User: The target is a HEAT repeat domain-containing protein from Prevotellaceae, possibly a single domain of it: MSTNIKKKRLLDIAILCEQDGDTCQAASLYGDILMAESPTTIKQILNSPNDNTILNQAYQGLLRMAASKDECTWEMASQILGDLRAMFG

The starting binder is this nanobody: EVQLVESGGGLVQAGGSLRLSCAASGRTVSDLSVGWFRQAPGKERTFVARIFRGSDYTYYADSVKGRFTISRDNAKNTVYLQMNSLKPEDTAIYYCAANEGTRGTPWKDYWGQGTQVTVSS

The predicted pose of the binder on its target:
Amino acid sequence: MSTNIKKKRLLDIAILCEQDGDTCQAASLYGDILMAESPTTIKQILNSPNDNTILNQAYQGLLRMAASKDECTWEMASQILGDLRAMFG
Amino acid sequence: EVQLVESGGGLVQAGGSLRLSCAASGRTVSDLSVGWFRQAPGKERTFVARIFRGSDYTYYADSVKGRFTISRDNAKNTVYLQMNSLKPEDTAIYYCAANEGTRGTPWKDYWGQGTQVTVSS
């Protein structure tokens, strides 16, 4: 409960940053939500995208940021996505 | 060909400090996004920290924020991980990894062979 409340607050902030045009910071915040999870949990999200809506929304946020023309935003999101995959080994 | 060599690991008491080095060859380290990962025996590899290419922007796992600092020394072609306030749960083999790529190209990943960090109580 408490952990999901903290993640929801981070997700709301990330969405607001994205809407306000602070997309590099939005990418970093989406990453914070996901990087707090174990590799097993991340693998489950990637295989079952409808499980755990907060984590799936953060992952979809990273995917949107990885398509950004802004260099900071693209590099941040792309490297975080790569780091998530690197944890699978 | 890019090669990465980690060094600086060892045995340290809880509360102590270590600095790990990741020396790069074959490419200028400022052209690489360099990260640190760690893996304890019997556990999955986890992310620790990343320094992005072309800038000094950094990114940390929550478990190490405020205790670890990643930095780059372009003159020595080396990335450092300064680890302060070490805890027994920081015990792991630490790997540096580097990435390069642009939009529309496959990821190119390079890994070192690791350096052991052991934190005793």

Where do they meet?

Reply: The site is mostly helical, spanning target residues Cys72 to Met87 and a neighboring patch around Asp32, Met35 and Pro39. The nanobody's CDR2 loop lies near target Glu75, Met76 and Gln79, CDR3 reaches Trp74 and Ser78, and the framework covers Ala86 and Met87. Numbering is sequential along each chain, with no antibody scheme. All structures here, and all gains, losses and unchanged outcomes, are computational estimates rather than measurements.

User: What does R53N/R103S do to the nanobody?

Reply: Arg53 forms a salt bridge with target Glu75, while Arg103 rests on target Trp74 and hydrogen-bonds to the Ser68 backbone. The design is expected to be a much weaker binder. No reliable binding arrangement emerges. The shorter side chains probably cannot reach those partners, though the effects of the two mutations cannot be separated.

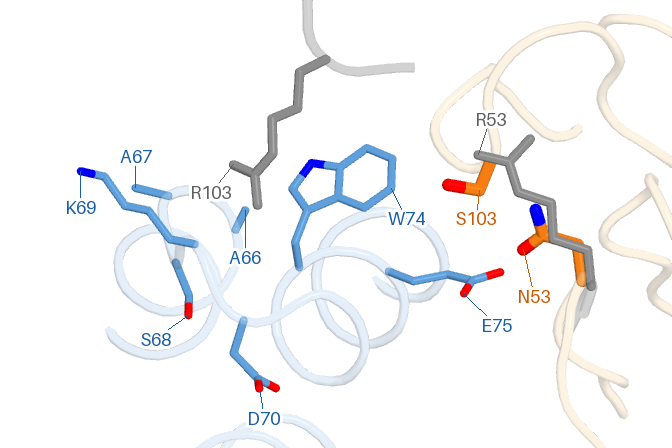
R53N/R103S on the parent pose, with old side chains gray, new ones orange and target residues, including Ser68, Trp74 and Glu75, blue. The close-ups each come from a single predicted structure, whose polar contacts are dashed; a bond that most other predictions lack is treated as absent in the text.

User: What about G101P?

Reply: Gly101, in CDR3, only grazes target Trp74. With proline there, the nanobody is expected to be a stronger binder, and it becomes the parent sequence for further mutations. Pro101 lies against target Trp74 and Glu75, and the binder shifts, bringing its Thr46 onto target Met87 while its Glu44 leaves target Pro39 and Thr40. Added contact and a stiffer loop may both help.

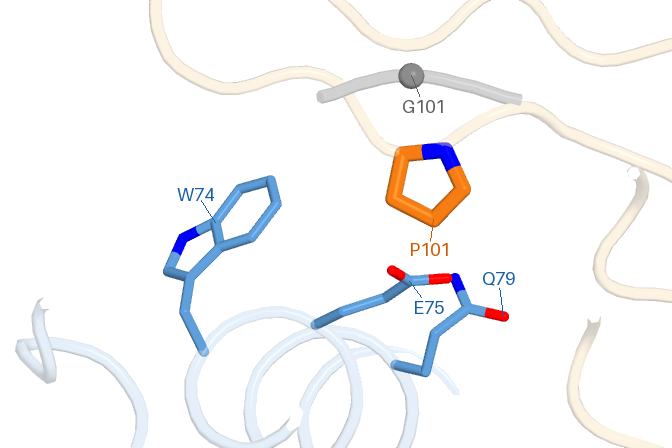
G101P in the new pose, near target Trp74, Glu75 and Gln79.

User: And Y59D?

Reply: Tyr59, in CDR2, touches target Met35, Ile80 and Asp83, and hydrogen-bonds to that aspartate. A much weaker binder is expected, with no dependable placement on the target. Aspartate removes a ring from a hydrophobic patch and puts negative charge near an acidic residue, both plausible costs.

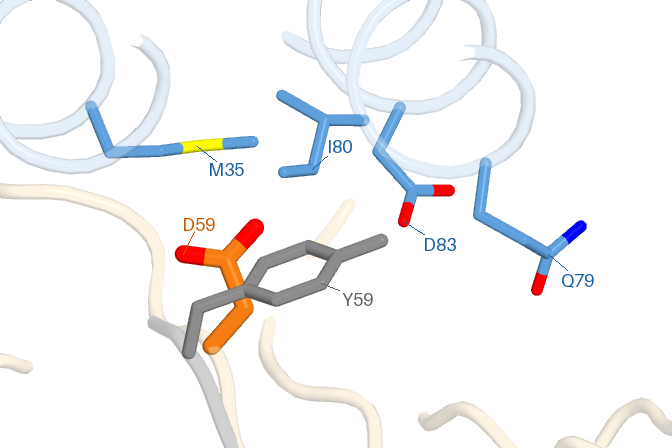
Y59D on the parent pose, beside target Met35, Gln79, Ile80 and Asp83.

User: How does S55G/R103P fare?

Reply: Ser55, in CDR2, has no lasting target contact, while Arg103 still meets target Trp74 and the Ser68 backbone. This design is expected to be a far weaker binder than the parent sequence, and its position on the target is uncertain. Glycine loosens a backbone and proline constrains it, so either loop might change shape.

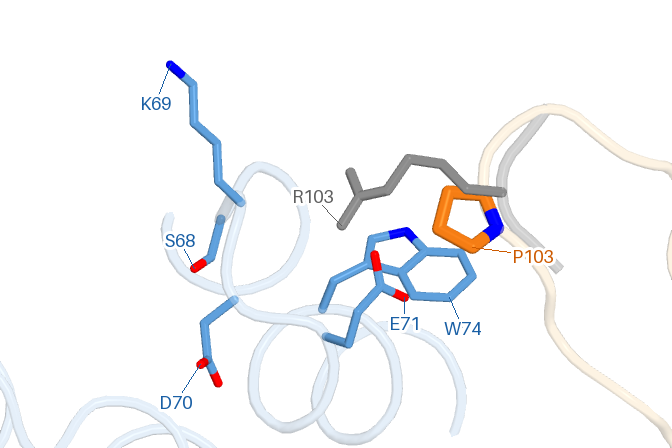
R103P on the parent pose, near target Ser68, Glu71 and Trp74.

User: What happens with Y57S/Y59S?

Reply: In CDR2, Tyr57 leans on target Met76, and Tyr59 contacts target Met35, Ile80 and Asp83. Replacing both is expected to give a much weaker binder. The pose shifts, with Ser57 only brushing target Met76 and Ser59 hardly reaching target Asp32. Serine keeps a hydroxyl but seems too small to cover this surface.

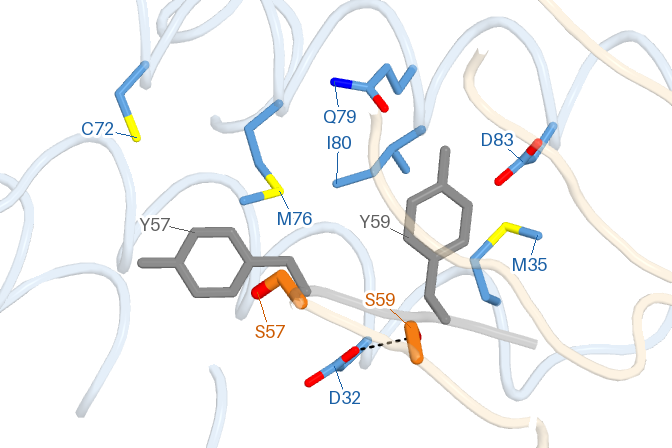
Y57S/Y59S with target residues including Asp32, Met35, Met76 and Ile80.

User: And Y57R/R103P?

Reply: Tyr57 again starts on target Met76, and Arg103 on target Trp74 and Ser68. The result is expected to be a stronger binder, so both mutations join G101P in the parent sequence. In a shifted pose, Arg57 touches target Cys72 and forms a salt bridge with Glu75, while Pro103 keeps contact with target Trp74. Positive charge plausibly suits this acidic edge. R103P has now accompanied both a loss and a gain, leaving its own effect unclear.

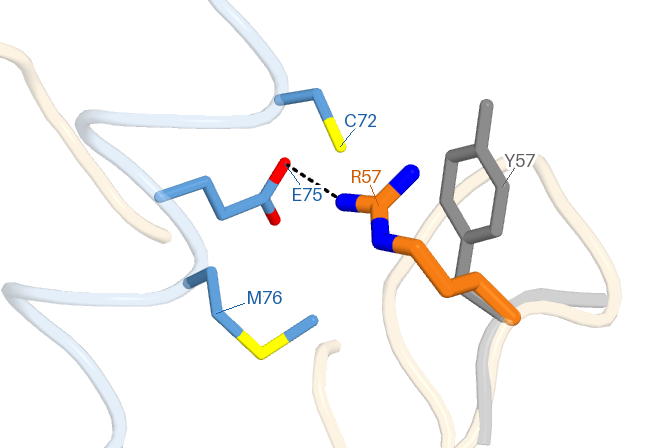
Y57R in the new pose, beside target Cys72, Glu75 and Met76.

User: What does S33Y do?

Reply: Ser33, in CDR1, hydrogen-bonds to target Gln79. The tyrosine version is expected to be a much weaker binder. Its ring touches Gln79 without that bond, and the binder's Pro101 and Pro103 lose their contacts around target Trp74 and Glu75. The extra bulk may push CDR3 away.

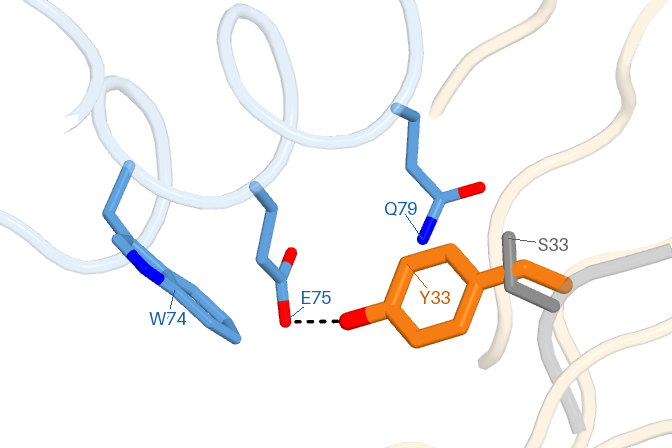
S33Y near target Trp74, Glu75 and Gln79.

User: How about F52K/R57H?

Reply: Phe52, in CDR2, lies across target Glu75, Met76 and Gln79, and Arg57 meets target Cys72 and Glu75. Together, the mutations are expected to make a far weaker binder. No convincing complex is predicted. Lysine lacks the flat ring and histidine is shorter than arginine and mostly neutral, so either could be responsible.

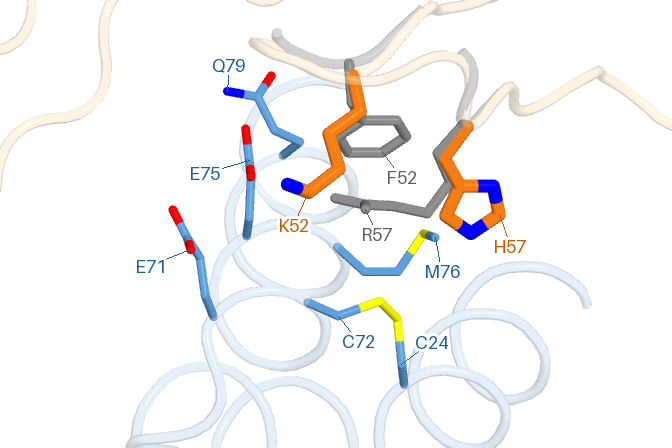
F52K/R57H on the parent pose, near target Cys72, Glu75, Met76 and Gln79.

User: And R57S alone?

Reply: This replaces the arginine that touches target Cys72 and pairs with Glu75. The design is expected to be a much weaker binder. Ser57 makes no consistent contact, suggesting that this position needs reach, positive charge or both.

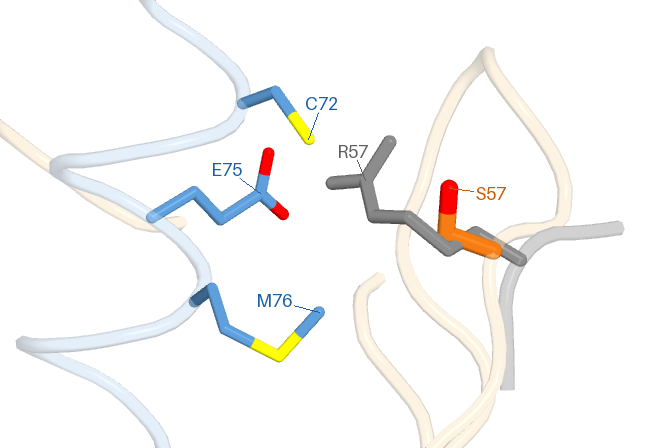
R57S beside target Cys72, Glu75 and Met76.

User: What about F52M?

Reply: The Phe52 ring covers target Glu75, Met76 and Gln79. With methionine, a much weaker binder is expected, and the nanobody cannot be placed reliably. Since methionine is also hydrophobic, the ring's shape and rigidity probably matter.

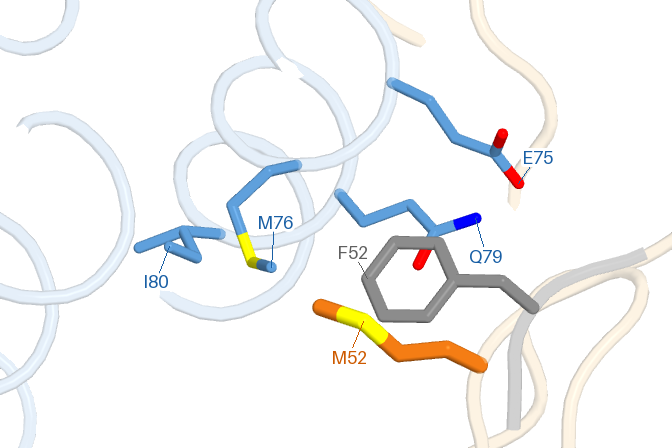
F52M with target Glu75, Met76, Gln79 and Ile80.

User: What happens with D109Y?

Reply: Asp109, in CDR3, has no stable partner on the target. This design is expected to be a stronger binder and becomes the parent sequence. Tyr109 rests on target Gly82 and Ala86, hydrogen-bonding to Gln79, Asp83 and the backbone of Gly82 and Asp83. Some contacts go, including binder Arg50's hydrogen bond to target Gln79 and binder Pro101's contact with target Trp74. The new interactions apparently outweigh these, and removing negative charge near target Asp83 may also help.

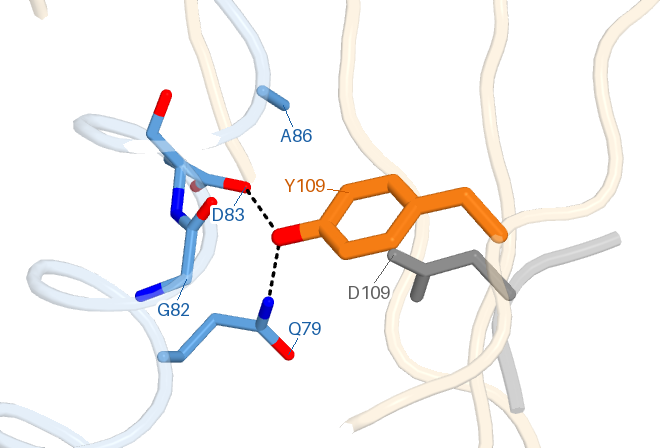
D109Y beside target Gln79, Gly82, Asp83 and Ala86.

User: How does F52L compare?

Reply: Phe52 still sits on target Glu75, Met76 and Gln79. The leucine design is expected to be a weaker binder than the parent sequence. Leu52 reaches the same residues, but binder Tyr59 trades target Ser28 and Asp32 for new contacts at Gln79 and Ile80. Leucine seems an incomplete substitute for the broad ring.

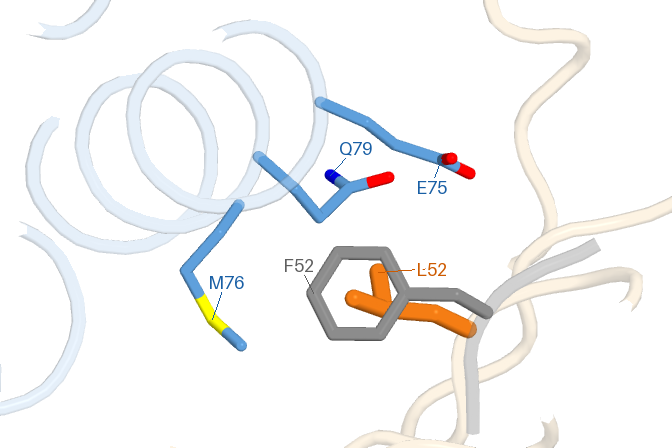
F52L near target Glu75, Met76 and Gln79.

User: And F52L/T105E?

Reply: Phe52 has those same partners, while Thr105, in CDR3, makes no regular target contact. The pair is expected to yield a much weaker binder. Leu52 now touches only target Gln79, and Glu105 finds no partner. The loss is greater than with F52L alone, which implicates T105E, perhaps through repulsion from the acidic site or an altered loop.

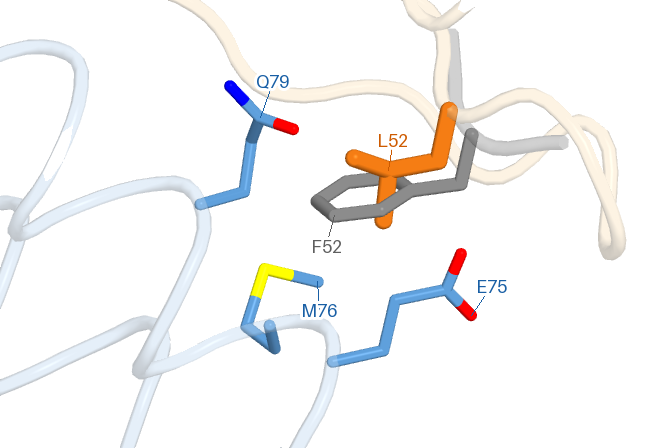
F52L in the double mutant, with target Glu75, Met76 and Gln79.

User: What does Y59H/Y109H do?

Reply: Tyr59 now contacts target Ser28, Met35, Met76 and Ile80 and hydrogen-bonds to Asp32. Tyr109 engages target Gln79, Gly82, Asp83 and Ala86. With both replaced, the nanobody is expected to be a far weaker binder. His59 retains only target Asp32 and Ile80, and His109 only target Ala86. The smaller rings probably cannot span the same surfaces, though each one's share of the loss is unknown.

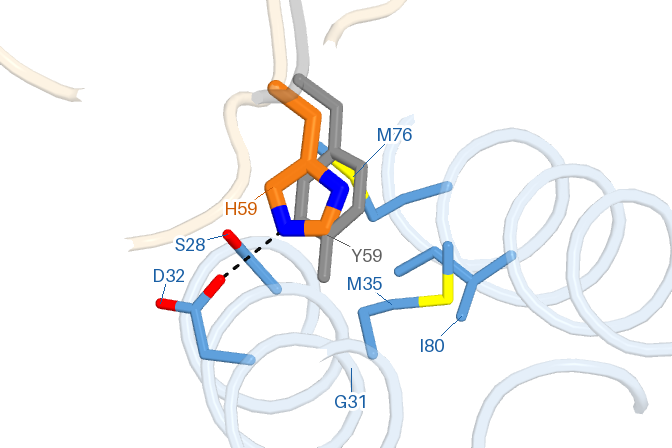
Y59H among target residues including Ser28, Asp32, Met35 and Ile80.

User: How about K108P?

Reply: Lys108, in CDR3, has no persistent contact with the target. A much weaker binder is expected from this mutation. Pro108 has none either, but its neighbors suffer: Trp107 leaves target Ser78, and Tyr109 loses its hydrogen bond to target Gln79. Proline likely distorts the backbone that positions them.

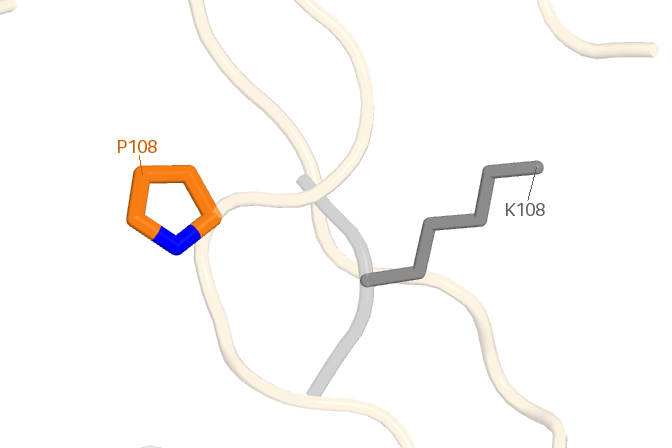
K108P in the new pose, with no target residue near enough to draw.

User: And G54S?

Reply: Gly54, in CDR2, does not steadily touch the target. The design is expected to be about as strong a binder as the parent sequence, which keeps its glycine. Ser54 also lacks a partner, so a small side chain appears tolerated without adding anything.

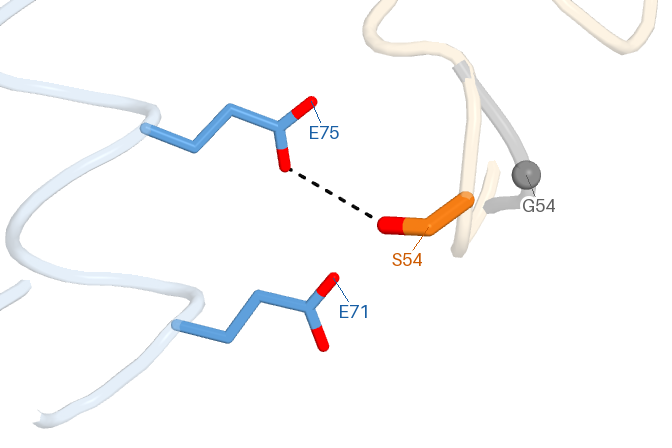
G54S with target Glu71 and Glu75.

User: What happens with R57Y?

Reply: In the current parent sequence, Arg57 lies against target Cys72 and Met76. Restoring the original tyrosine is expected to produce a much weaker binder. Tyr57 keeps only target Met76. This isolates the value of arginine here, which may come from reaching Cys72 and from general attraction to the acidic surface, since its earlier salt bridge is absent from this parent.

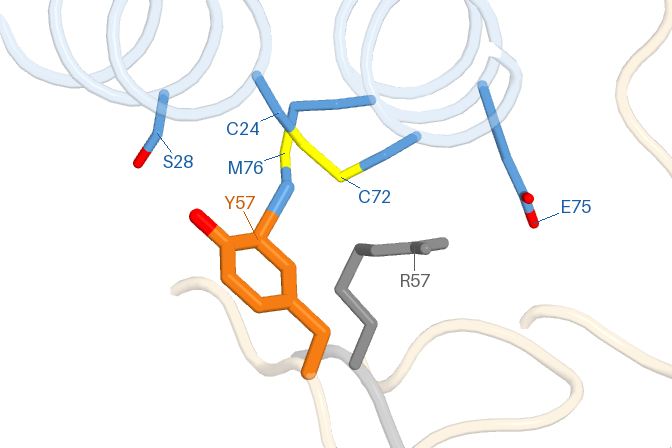
R57Y near target Cys72, Glu75 and Met76.

User: What about R50H/R57L?

Reply: Arg50, in CDR2, touches target Gln79 and forms a salt bridge with Asp83, while Arg57 contacts target Cys72 and Met76. This design is expected to be a far weaker binder. His50 hydrogen-bonds to target Gln79 and Asp83, and Leu57 keeps arginine's partners. However, the Asp83 salt bridge disappears, as does the one between binder Arg53 and target Glu75. Lost positive charge is a likely cause, though neither mutation is isolated.

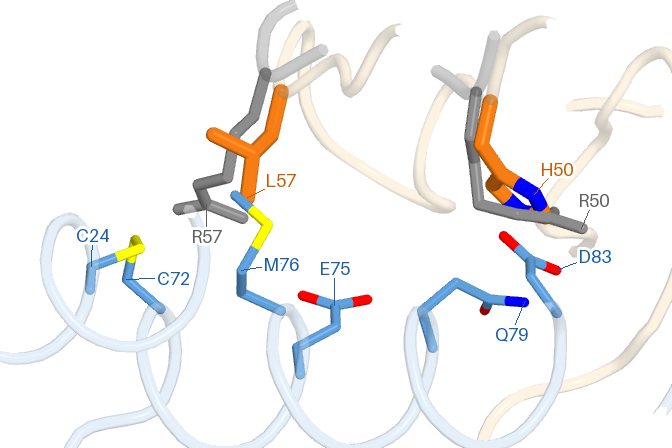
R50H/R57L with target residues including Cys72, Met76, Gln79 and Asp83.

User: Which design comes out best overall?

Reply: The one carrying Y57R/G101P/R103P/D109Y is expected to be a much stronger binder than the starting nanobody, and its interface is predicted with confidence. Its sequence is: EVQLVESGGGLVQAGGSLRLSCAASGRTVSDLSVGWFRQAPGKERTFVARIFRGSDRTYYADSVKGRFTISRDNAKNTVYLQMNSLKPEDTAIYYCAANEPTPGTPWKYYWGQGTQVTVSS

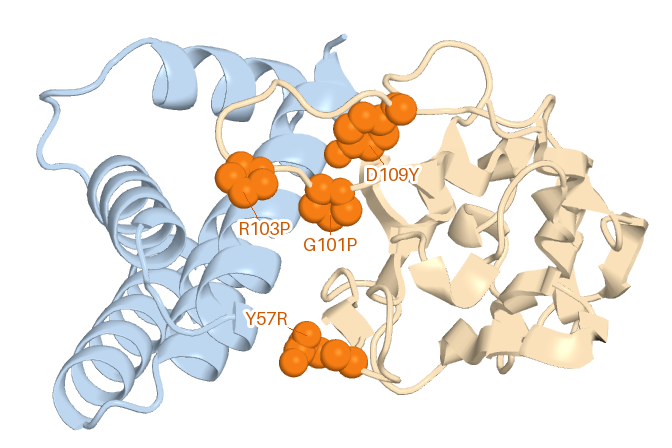
The whole final complex, with the target pale blue, the binder pale orange and side chains that differ from the start as orange spheres.

User: What does this target want from a binder?

Reply: The predictions favor aromatic rings against the helices, with positive charge near the acidic residues. The preferred binder rings are Phe52 over target Glu75, Met76 and Gln79, Tyr59 across target Asp32, Met35 and Ile80, and Tyr109 along target Gln79 to Ala86. Arginine is favored at binder position 57, while Arg50 and Arg53 pair with target Asp83 and Glu75, although neither is mutated alone.

They also favor a small hydrogen-bonding serine at binder position 33 and proline at 101, which may act through loop shape, since its direct contacts do not persist. Binder Pro103 and Trp107 cover target Trp74 and Ser78, and framework Phe37, Phe47 and Trp111 cover the patch around target Ala86 and Met87, but their individual worth is untested.

The predictions argue against shrinking the rings at binder positions 52, 59 and 109, removing the CDR2 arginines, adding acidic residues at 59 or 105, crowding position 33, or placing proline at 108.